# Nanobody substitutions against a DUF4258 protein

The target is a DUF4258 domain-containing protein from the Bacteroidota/Chlorobiota group.

Target sequence: MPPPGGRHLGRRRNRGASERPDGIPMQSRLKLRRHAQERRFKRDIRRDEIREVLENGEVIEERPEATPFPKYTMLGWTRYGSRPLHVVAADDEQKDVTYVLTVYEPDPDLWTDDFREKRD

Starting nanobody: QVQLVESGGGLVQPGGSLRLSCAASRSTNRILRMGWYRQAPGKERESVASHWPLGSTNYADSVKGRFTISRDNAKNTVYLQMNSLKPEDTAVYYCTTRLLFDARLSWGQGTQVTVSS

A model of the two together, with the target as the first chain:
């Protein structure tokens, strides 16, 4: 995209910004809901950690019947594998937005050693 | 991008059955959900069924008890078994996938299902 008000050089217009030349899929826009913002601030969880979990983690819980959008929980490991995080997310497929509803570092007293299931 | 190829549509009488299939070109490890939408003439696209990574399924109320979604991981293929078909099930059926943290839903080209008395 050219700068605003700039005179375009003879190399007019590159490709549209919606496609990535390296073949990497377009990612959803990430929006944190109020509770997730409050939780991440309180627990020093960075937005890039949340993105890493959404990109590379695994689904550990599903609630496809949830409204207004289906919900799922992702487990991922940040800080070079030293920090487990759970990210509860919902996707608005029509707007290409991933909402983060909450995020937390799972309590090892409440979760199995691999953090995939709750303890009895 | 995931490429989706649907098959199995056709013409069937009311009360009949069809099985749609959809082959995906990518590993299921990155797929959040696979599913089916349909669009009847003059109507909006609607979700029909979805299949999620841990095996959960969801169905539109209009198809519950008649349609079953399933997946064959060895073939990267999902199926929609449609039983007790009604004329109101006539539509183009689209296979869809949502990859984890992807900007958009991926769509197949669609397959026509016609239920005609």

Numbering runs sequentially along each chain. The nanobody's CDR2 loop lies along target residues Val59 to Pro64, while CDR1 touches target Tyr72. Binder Arg33 and Arg98 form salt bridges with target Glu93 and Asp91, respectively, and the CDR3 tip reaches target Met26, Leu30 and Glu55.

All structures and outcomes here are computed, and none is confirmed by experiment. Each trial modifies the template, the best design so far.

## Trial 1: leucine 32 to arginine, glycine 55 to serine, arginine 98 to threonine, arginine 104 to glutamine

Problem: What follows from these substitutions across all three CDRs?

Solution: Predicted affinity decreases. Position 32 leaves target Tyr72, and threonine at 98 touches target Glu93 but cannot replace the salt bridge to Asp91. The pose shifts, costing binder Asp102 its hydrogen bond to target Ser28. These losses plausibly share the blame.

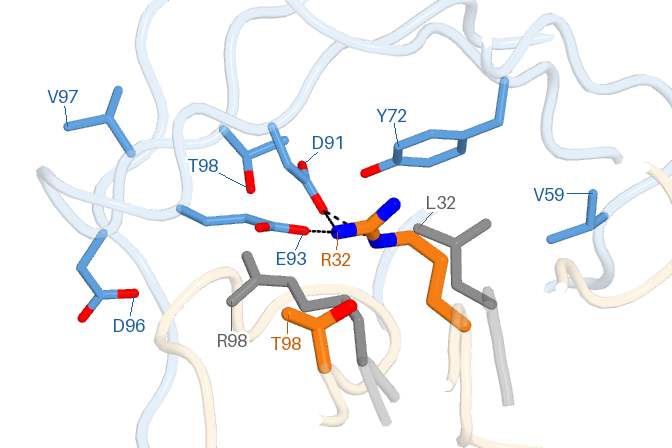
Leucine 32 to arginine and arginine 98 to threonine near target Tyr72, Asp91 and Glu93, with old side chains gray, new ones orange and target residues blue. Only one of the repeated predictions is pictured each time, with dashes for its possible hydrogen bonds; the description keeps to bonds found in a majority of the models.

## Trial 2: leucine 54 to arginine, glycine 55 to arginine

Problem: How do adjacent arginines fare in CDR2?

Solution: The modelled interface deteriorates sharply, with no reliable pose. In the template, binder Leu54 lies along target Val59 to Glu62. Nearby glutamates might seem to invite arginine, but the added bulk or lost glycine flexibility may outweigh that attraction.

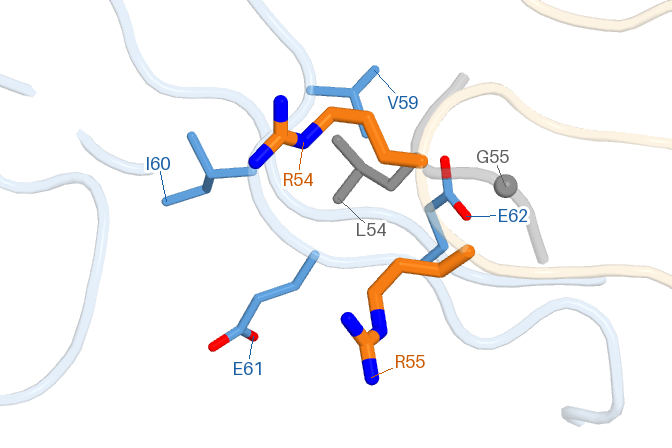
Leucine 54 and glycine 55 to arginine, overlaid on the template pose beside target Val59 to Glu62.

## Trial 3: arginine 30 to leucine, tryptophan 52 to isoleucine, proline 53 to tyrosine, alanine 103 to asparagine

Problem: What happens when every CDR is altered this way?

Solution: The variant is expected to be a much weaker binder and cannot be placed confidently. Binder Trp52 ordinarily covers target Glu62, Pro64, Pro70 and Tyr72, a surface probably too broad for isoleucine, though the other substitutions may contribute.

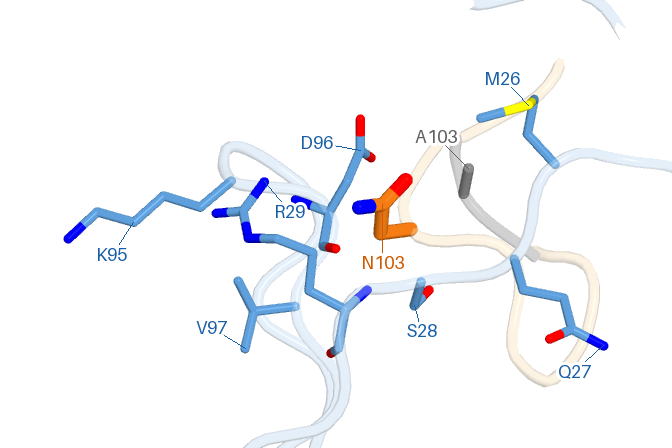
Alanine 103 to asparagine, overlaid on the template pose near target Met26 and Arg29.

## Trial 4: glycine 55 to isoleucine, leucine 100 to glutamine, aspartate 102 to asparagine, arginine 104 to histidine

Problem: How does this CDR2 and CDR3 combination perform?

Solution: It is predicted to be very harmful, leaving the pose uncertain. Glutamine may suit target Met74 less well than the nonpolar Leu100 does, and branched isoleucine may strain the loop at 55.

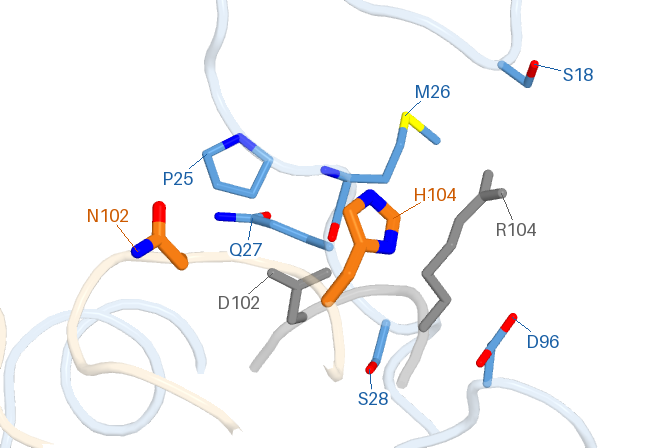
Arginine 104 to histidine and aspartate 102 to asparagine, overlaid on the template pose near target Met26, Ser28 and Asp96.

## Trial 5: leucine 54 to proline, leucine 100 to valine, phenylalanine 101 to tryptophan, leucine 105 to valine

Problem: What does reshaping hydrophobic residues in CDR2 and CDR3 do?

Solution: Predicted affinity decreases greatly, and no dependable pose emerges. Proline lacks the amide hydrogen that binder Leu54 may use in its backbone bond to target Glu62. Tryptophan could also crowd Phe101's site by target Leu30 and Glu55.

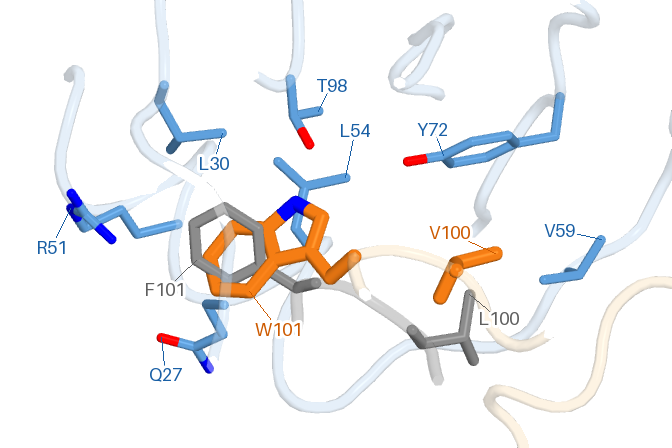
Phenylalanine 101 to tryptophan and leucine 100 to valine near target Leu30, Leu54 and Val59.

## Trial 6: serine 56 to aspartate, leucine 105 to threonine

Problem: What is the effect of these polar replacements in CDR2 and CDR3?

Solution: The modelled interface improves, making this the template. Where leucine only grazes target Glu93, Thr105 rests against it and adds a backbone hydrogen bond to target Asp96. As the pose shifts, binder Arg33 gains a salt bridge to target Asp91, while Phe101 loses some packing. Asp56 trades serine's side-chain bond to target Glu62 for a like-charge approach, so position 105 seems the likelier, though unproven, source of the gain.

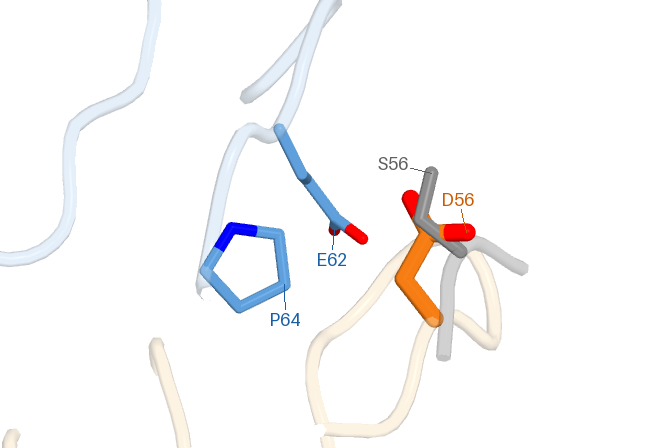
Serine 56 to aspartate beside target Glu62 and Pro64.

## Trial 7: leucine 32 to proline, arginine 104 to proline

Problem: How do prolines in CDR1 and CDR3 affect the complex?

Solution: They are predicted to be harmless, and the template stays. Packing on target Tyr72 and a salt bridge to target Asp22 disappear, but so does Arg104's proximity to the similarly charged target Arg29. In the shifted pose, binder Leu100 reaches target Val59, perhaps compensating.

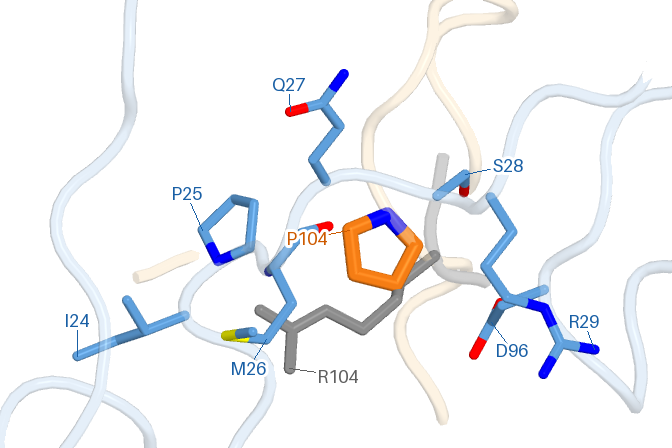
Arginine 104 to proline near target Gln27, Arg29 and Asp96.

## Trial 8: tryptophan 52 to lysine, proline 53 to tyrosine, asparagine 58 to phenylalanine, phenylalanine 101 to histidine

Problem: What comes of redistributing aromatic rings in CDR2 and CDR3?

Solution: A far weaker binder is expected, without a trustworthy pose. Slender, charged lysine probably cannot replace tryptophan's flat face against target Pro64, Pro70 and Tyr72. However, Tyr53 also appears in trial 3 and is equally suspect.

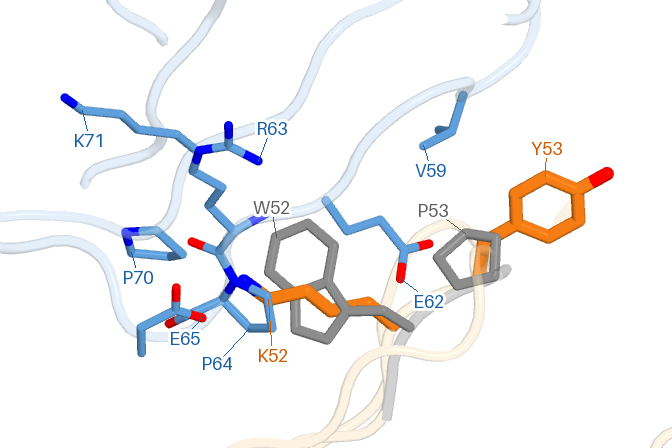
Tryptophan 52 to lysine and proline 53 to tyrosine, overlaid on the template pose near target Val59, Pro64 and Pro70.

## Trial 9: alanine 103 to leucine

Problem: What does a larger side chain do at the CDR3 tip?

Solution: Predicted affinity increases, and the substitution joins the template. Alanine touches target Met26 and Arg29. Leucine keeps Met26, extends to target Leu30, Leu54 and Glu55, and forms a backbone hydrogen bond to Arg29, as binder Asp102 now does too. The longer side chain apparently fills a largely hydrophobic patch.

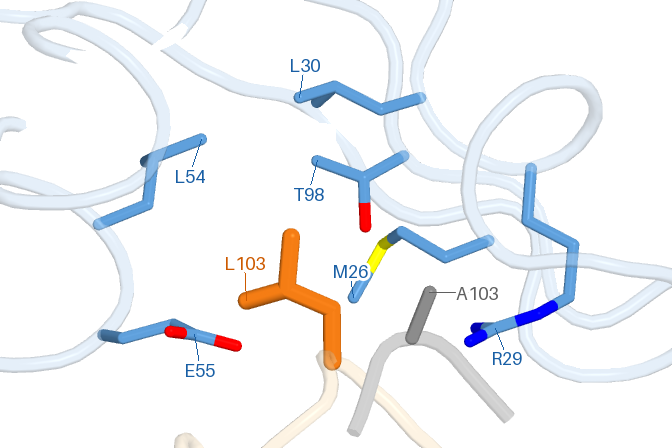
Alanine 103 to leucine among target Met26, Leu30, Leu54 and Glu55.

## Trial 10: leucine 54 to tryptophan, arginine 98 to histidine, aspartate 102 to tryptophan, arginine 104 to tyrosine

Problem: How do these ring-bearing residues fare in CDR2 and CDR3?

Solution: The modelled interface deteriorates severely, and the placement becomes unreliable. The substitutions remove the charges that pair binder Arg98 with target Asp91, Asp102 with target Arg29, and both arginines with target Asp96. Added bulk may compound the loss.

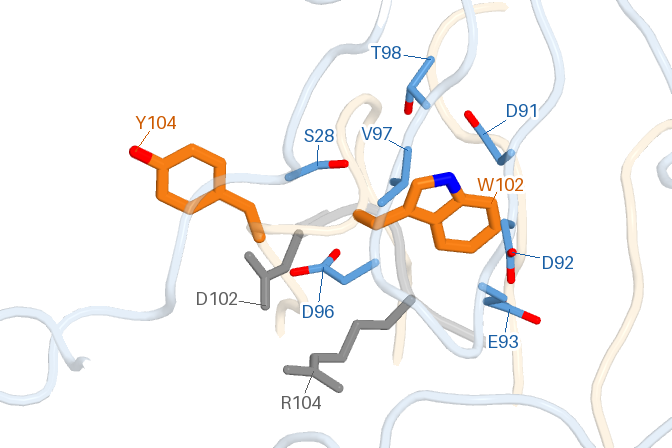
Aspartate 102 to tryptophan and arginine 104 to tyrosine near target Asp91, Glu93 and Asp96.

## Trial 11: aspartate 102 to asparagine

Problem: What does neutralizing this CDR3 residue do?

Solution: Predicted affinity is essentially unchanged, so the template stands. Asparagine keeps the backbone hydrogen bonds to target Arg29 and Glu55. Losing attraction to the former may balance losing repulsion from the latter.

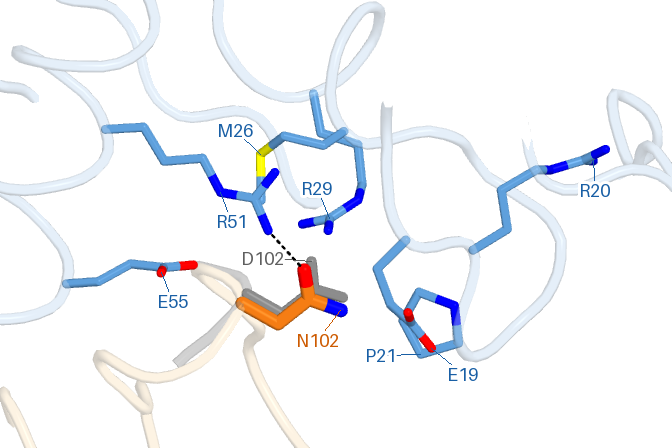
Aspartate 102 to asparagine near target Met26, Arg29 and Glu55.

## Trial 12: proline 53 to isoleucine, arginine 98 to lysine, arginine 104 to phenylalanine, threonine 105 to serine

Problem: How does this set change the CDR2 and CDR3 interface?

Solution: It is predicted to be harmless but is not kept. Lys98 preserves the salt bridge to target Asp91, and Ile53 gains a backbone bond to target Glu62. The pose shifts, with Phe104 lying on target Pro25 to Gln27 and Ser105 bonding to Met26 and Asp96. These contacts may offset lost salt bridges to target Arg29 and Asp96.

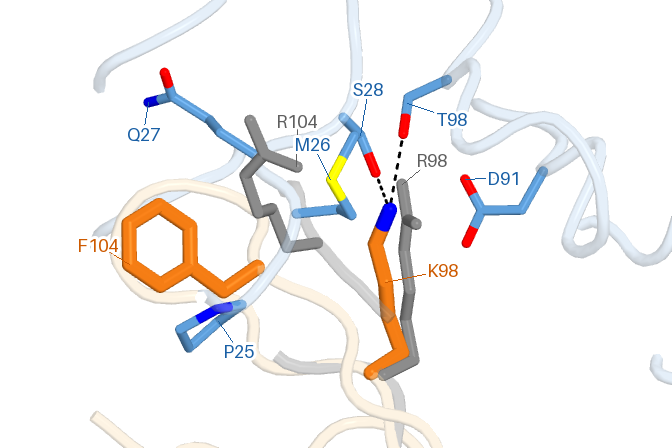
Arginine 104 to phenylalanine and arginine 98 to lysine near target Met26 and Asp91, with the template overlaid on the new pose.

## Trial 13: proline 53 to serine, asparagine 58 to tyrosine, phenylalanine 101 to threonine, aspartate 102 to asparagine

Problem: What results from these substitutions in CDR2 and the CDR3 tip?

Solution: The variant is expected to be a stronger binder and becomes the template. Proline barely reaches target Glu62, whereas Ser53 bonds to it through backbone and side chain. Tyr58 covers target Pro64 and Glu65, as asparagine does. Position 101 only brushes target Glu55 either way, and Asn102 alone is neutral in trial 11. Elsewhere, binder Trp52 gains target Lys71 and Arg104 pairs with target Asp22. Ser53 is a plausible contributor, but is never tested alone.

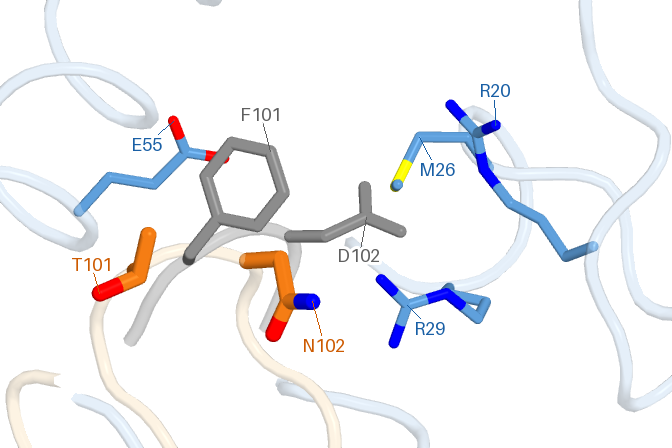
Aspartate 102 to asparagine and phenylalanine 101 to threonine near target Arg29 and Glu55.

## Trial 14: aspartate 56 to asparagine, threonine 101 to lysine

Problem: What does more positive charge across CDR2 and CDR3 do?

Solution: The modelled interface holds steady, and the template remains. Asn56 replaces the like-charge approach to target Glu62 with a hydrogen bond, while Lys101 hardly touches target Glu55. Binder Trp52 loses target Lys71, possibly cancelling any benefit.

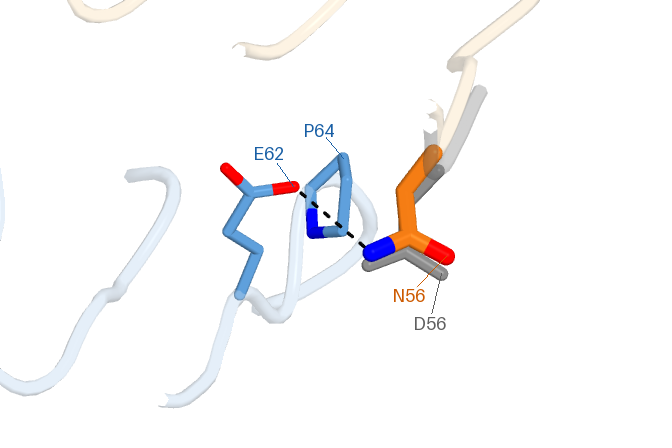
Aspartate 56 to asparagine beside target Glu62 and Pro64.

## Trial 15: threonine 57 to valine

Problem: Does this CDR2 hydroxyl matter?

Solution: Its removal is predicted to be harmless and is not adopted. The similarly shaped side chains both merely skim target Pro64, so little is likely at stake.

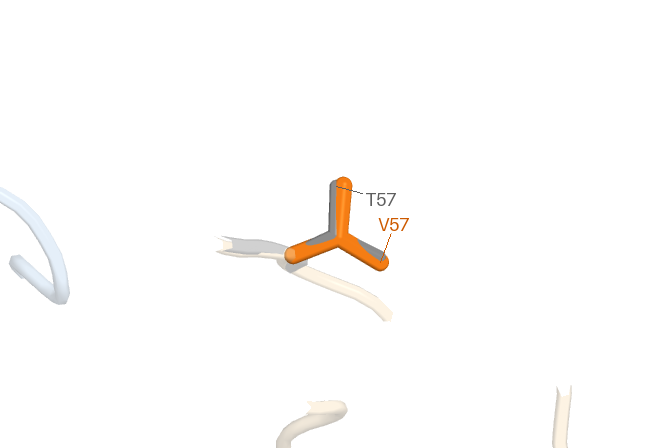
Threonine 57 to valine, with no target residue near enough to draw.

## Trial 16: leucine 100 to isoleucine

Problem: What does moving this CDR3 side chain's branch point do?

Solution: Predicted affinity stays about level, as does the template. The residue swaps packing on target Met74 for packing on Glu55, apparently an even trade.

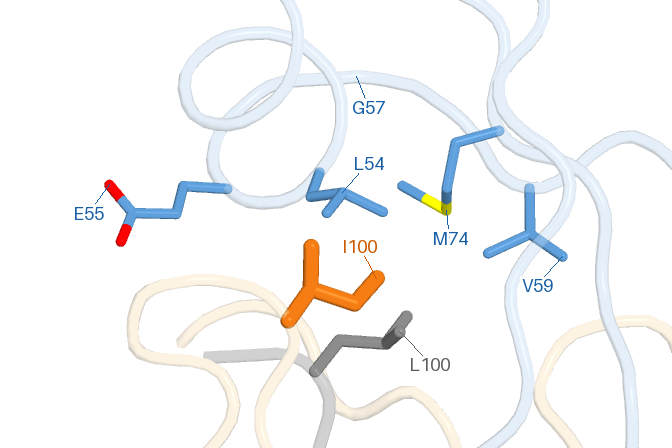
Leucine 100 to isoleucine near target Glu55 and Met74.

## Trial 17: tyrosine 58 to phenylalanine

Problem: What happens without the hydroxyl on this CDR2 ring?

Solution: An equally strong binder is expected, and tyrosine stays. Phenylalanine still covers target Pro64 but loses Glu65, suggesting that the latter contact adds little.

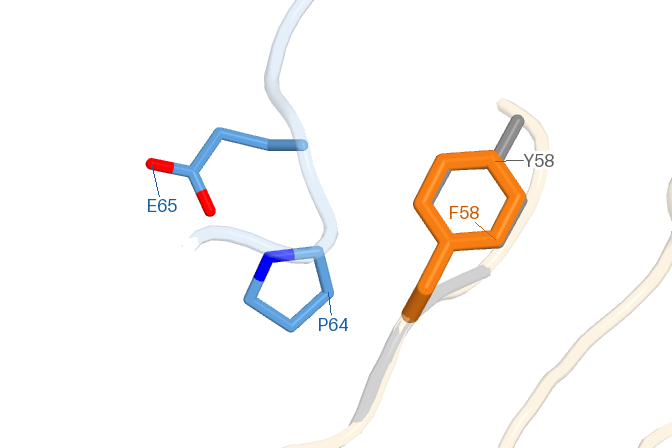
Tyrosine 58 to phenylalanine near target Pro64 and Glu65, with the template overlaid on the new pose.

## Trial 18: leucine 54 to arginine

Problem: How does this CDR2 substitution fare alone?

Solution: It is predicted to be harmless, leaving the template unchanged. Arginine retains most of leucine's packing and its backbone bond to target Glu62, and adds hydrogen bonds to the backbone of target Val59 and Ile60. Trial 2's result may therefore reflect Arg55, the pairing, or the earlier template.

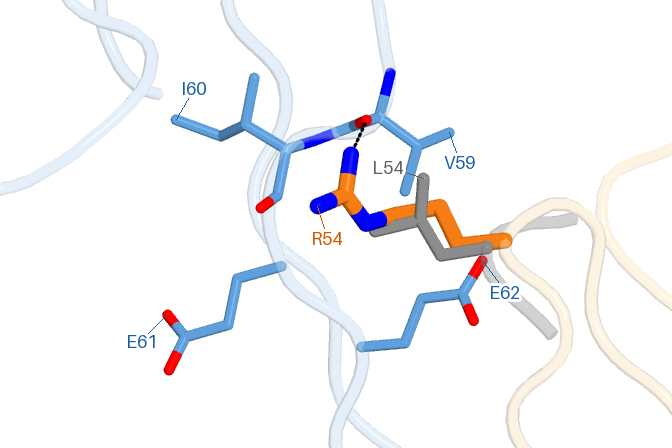
Leucine 54 to arginine along target Val59 to Glu62.

## The final design and the target's preferences

The best design comes from trial 13 and includes the substitutions from trials 6 and 9. Its modelled interface is confident, and its predicted affinity far exceeds that of the start.

Final nanobody: QVQLVESGGGLVQPGGSLRLSCAASRSTNRILRMGWYRQAPGKERESVASHWSLGDTYYADSVKGRFTISRDNAKNTVYLQMNSLKPEDTAVYYCTTRLLTNLRTSWGQGTQVTVSS

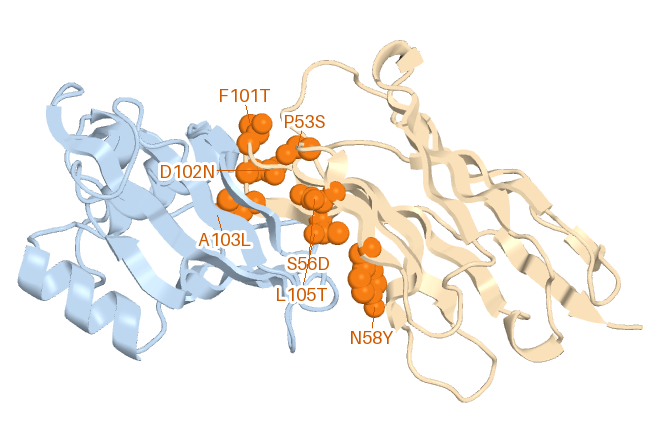
The final complex, with the target pale blue, the binder pale orange and substituted side chains as orange spheres.

In CDR2, the predictions favor a broad aromatic at 52 against target Pro64, Pro70 and Tyr72, hydrogen bonds from 53 and 54 to target Glu62, and a long side chain at 54. Either tyrosine or phenylalanine serves at 58.

Facing target Asp91, Glu93 and Asp96, they favor positive residues at 33 and 98 and a small polar residue at 105. The best-isolated gain is leucine at 103, reaching the hydrophobic patch around target Leu54. Position 100 accepts leucine or isoleucine, while 57, 101 and 102 appear fairly permissive.

The predictions discourage replacing Trp52 or Gly55, placing tyrosine at 53 or proline at 54, and removing the charge at 98. Each warning comes from combined substitutions, so none is established individually.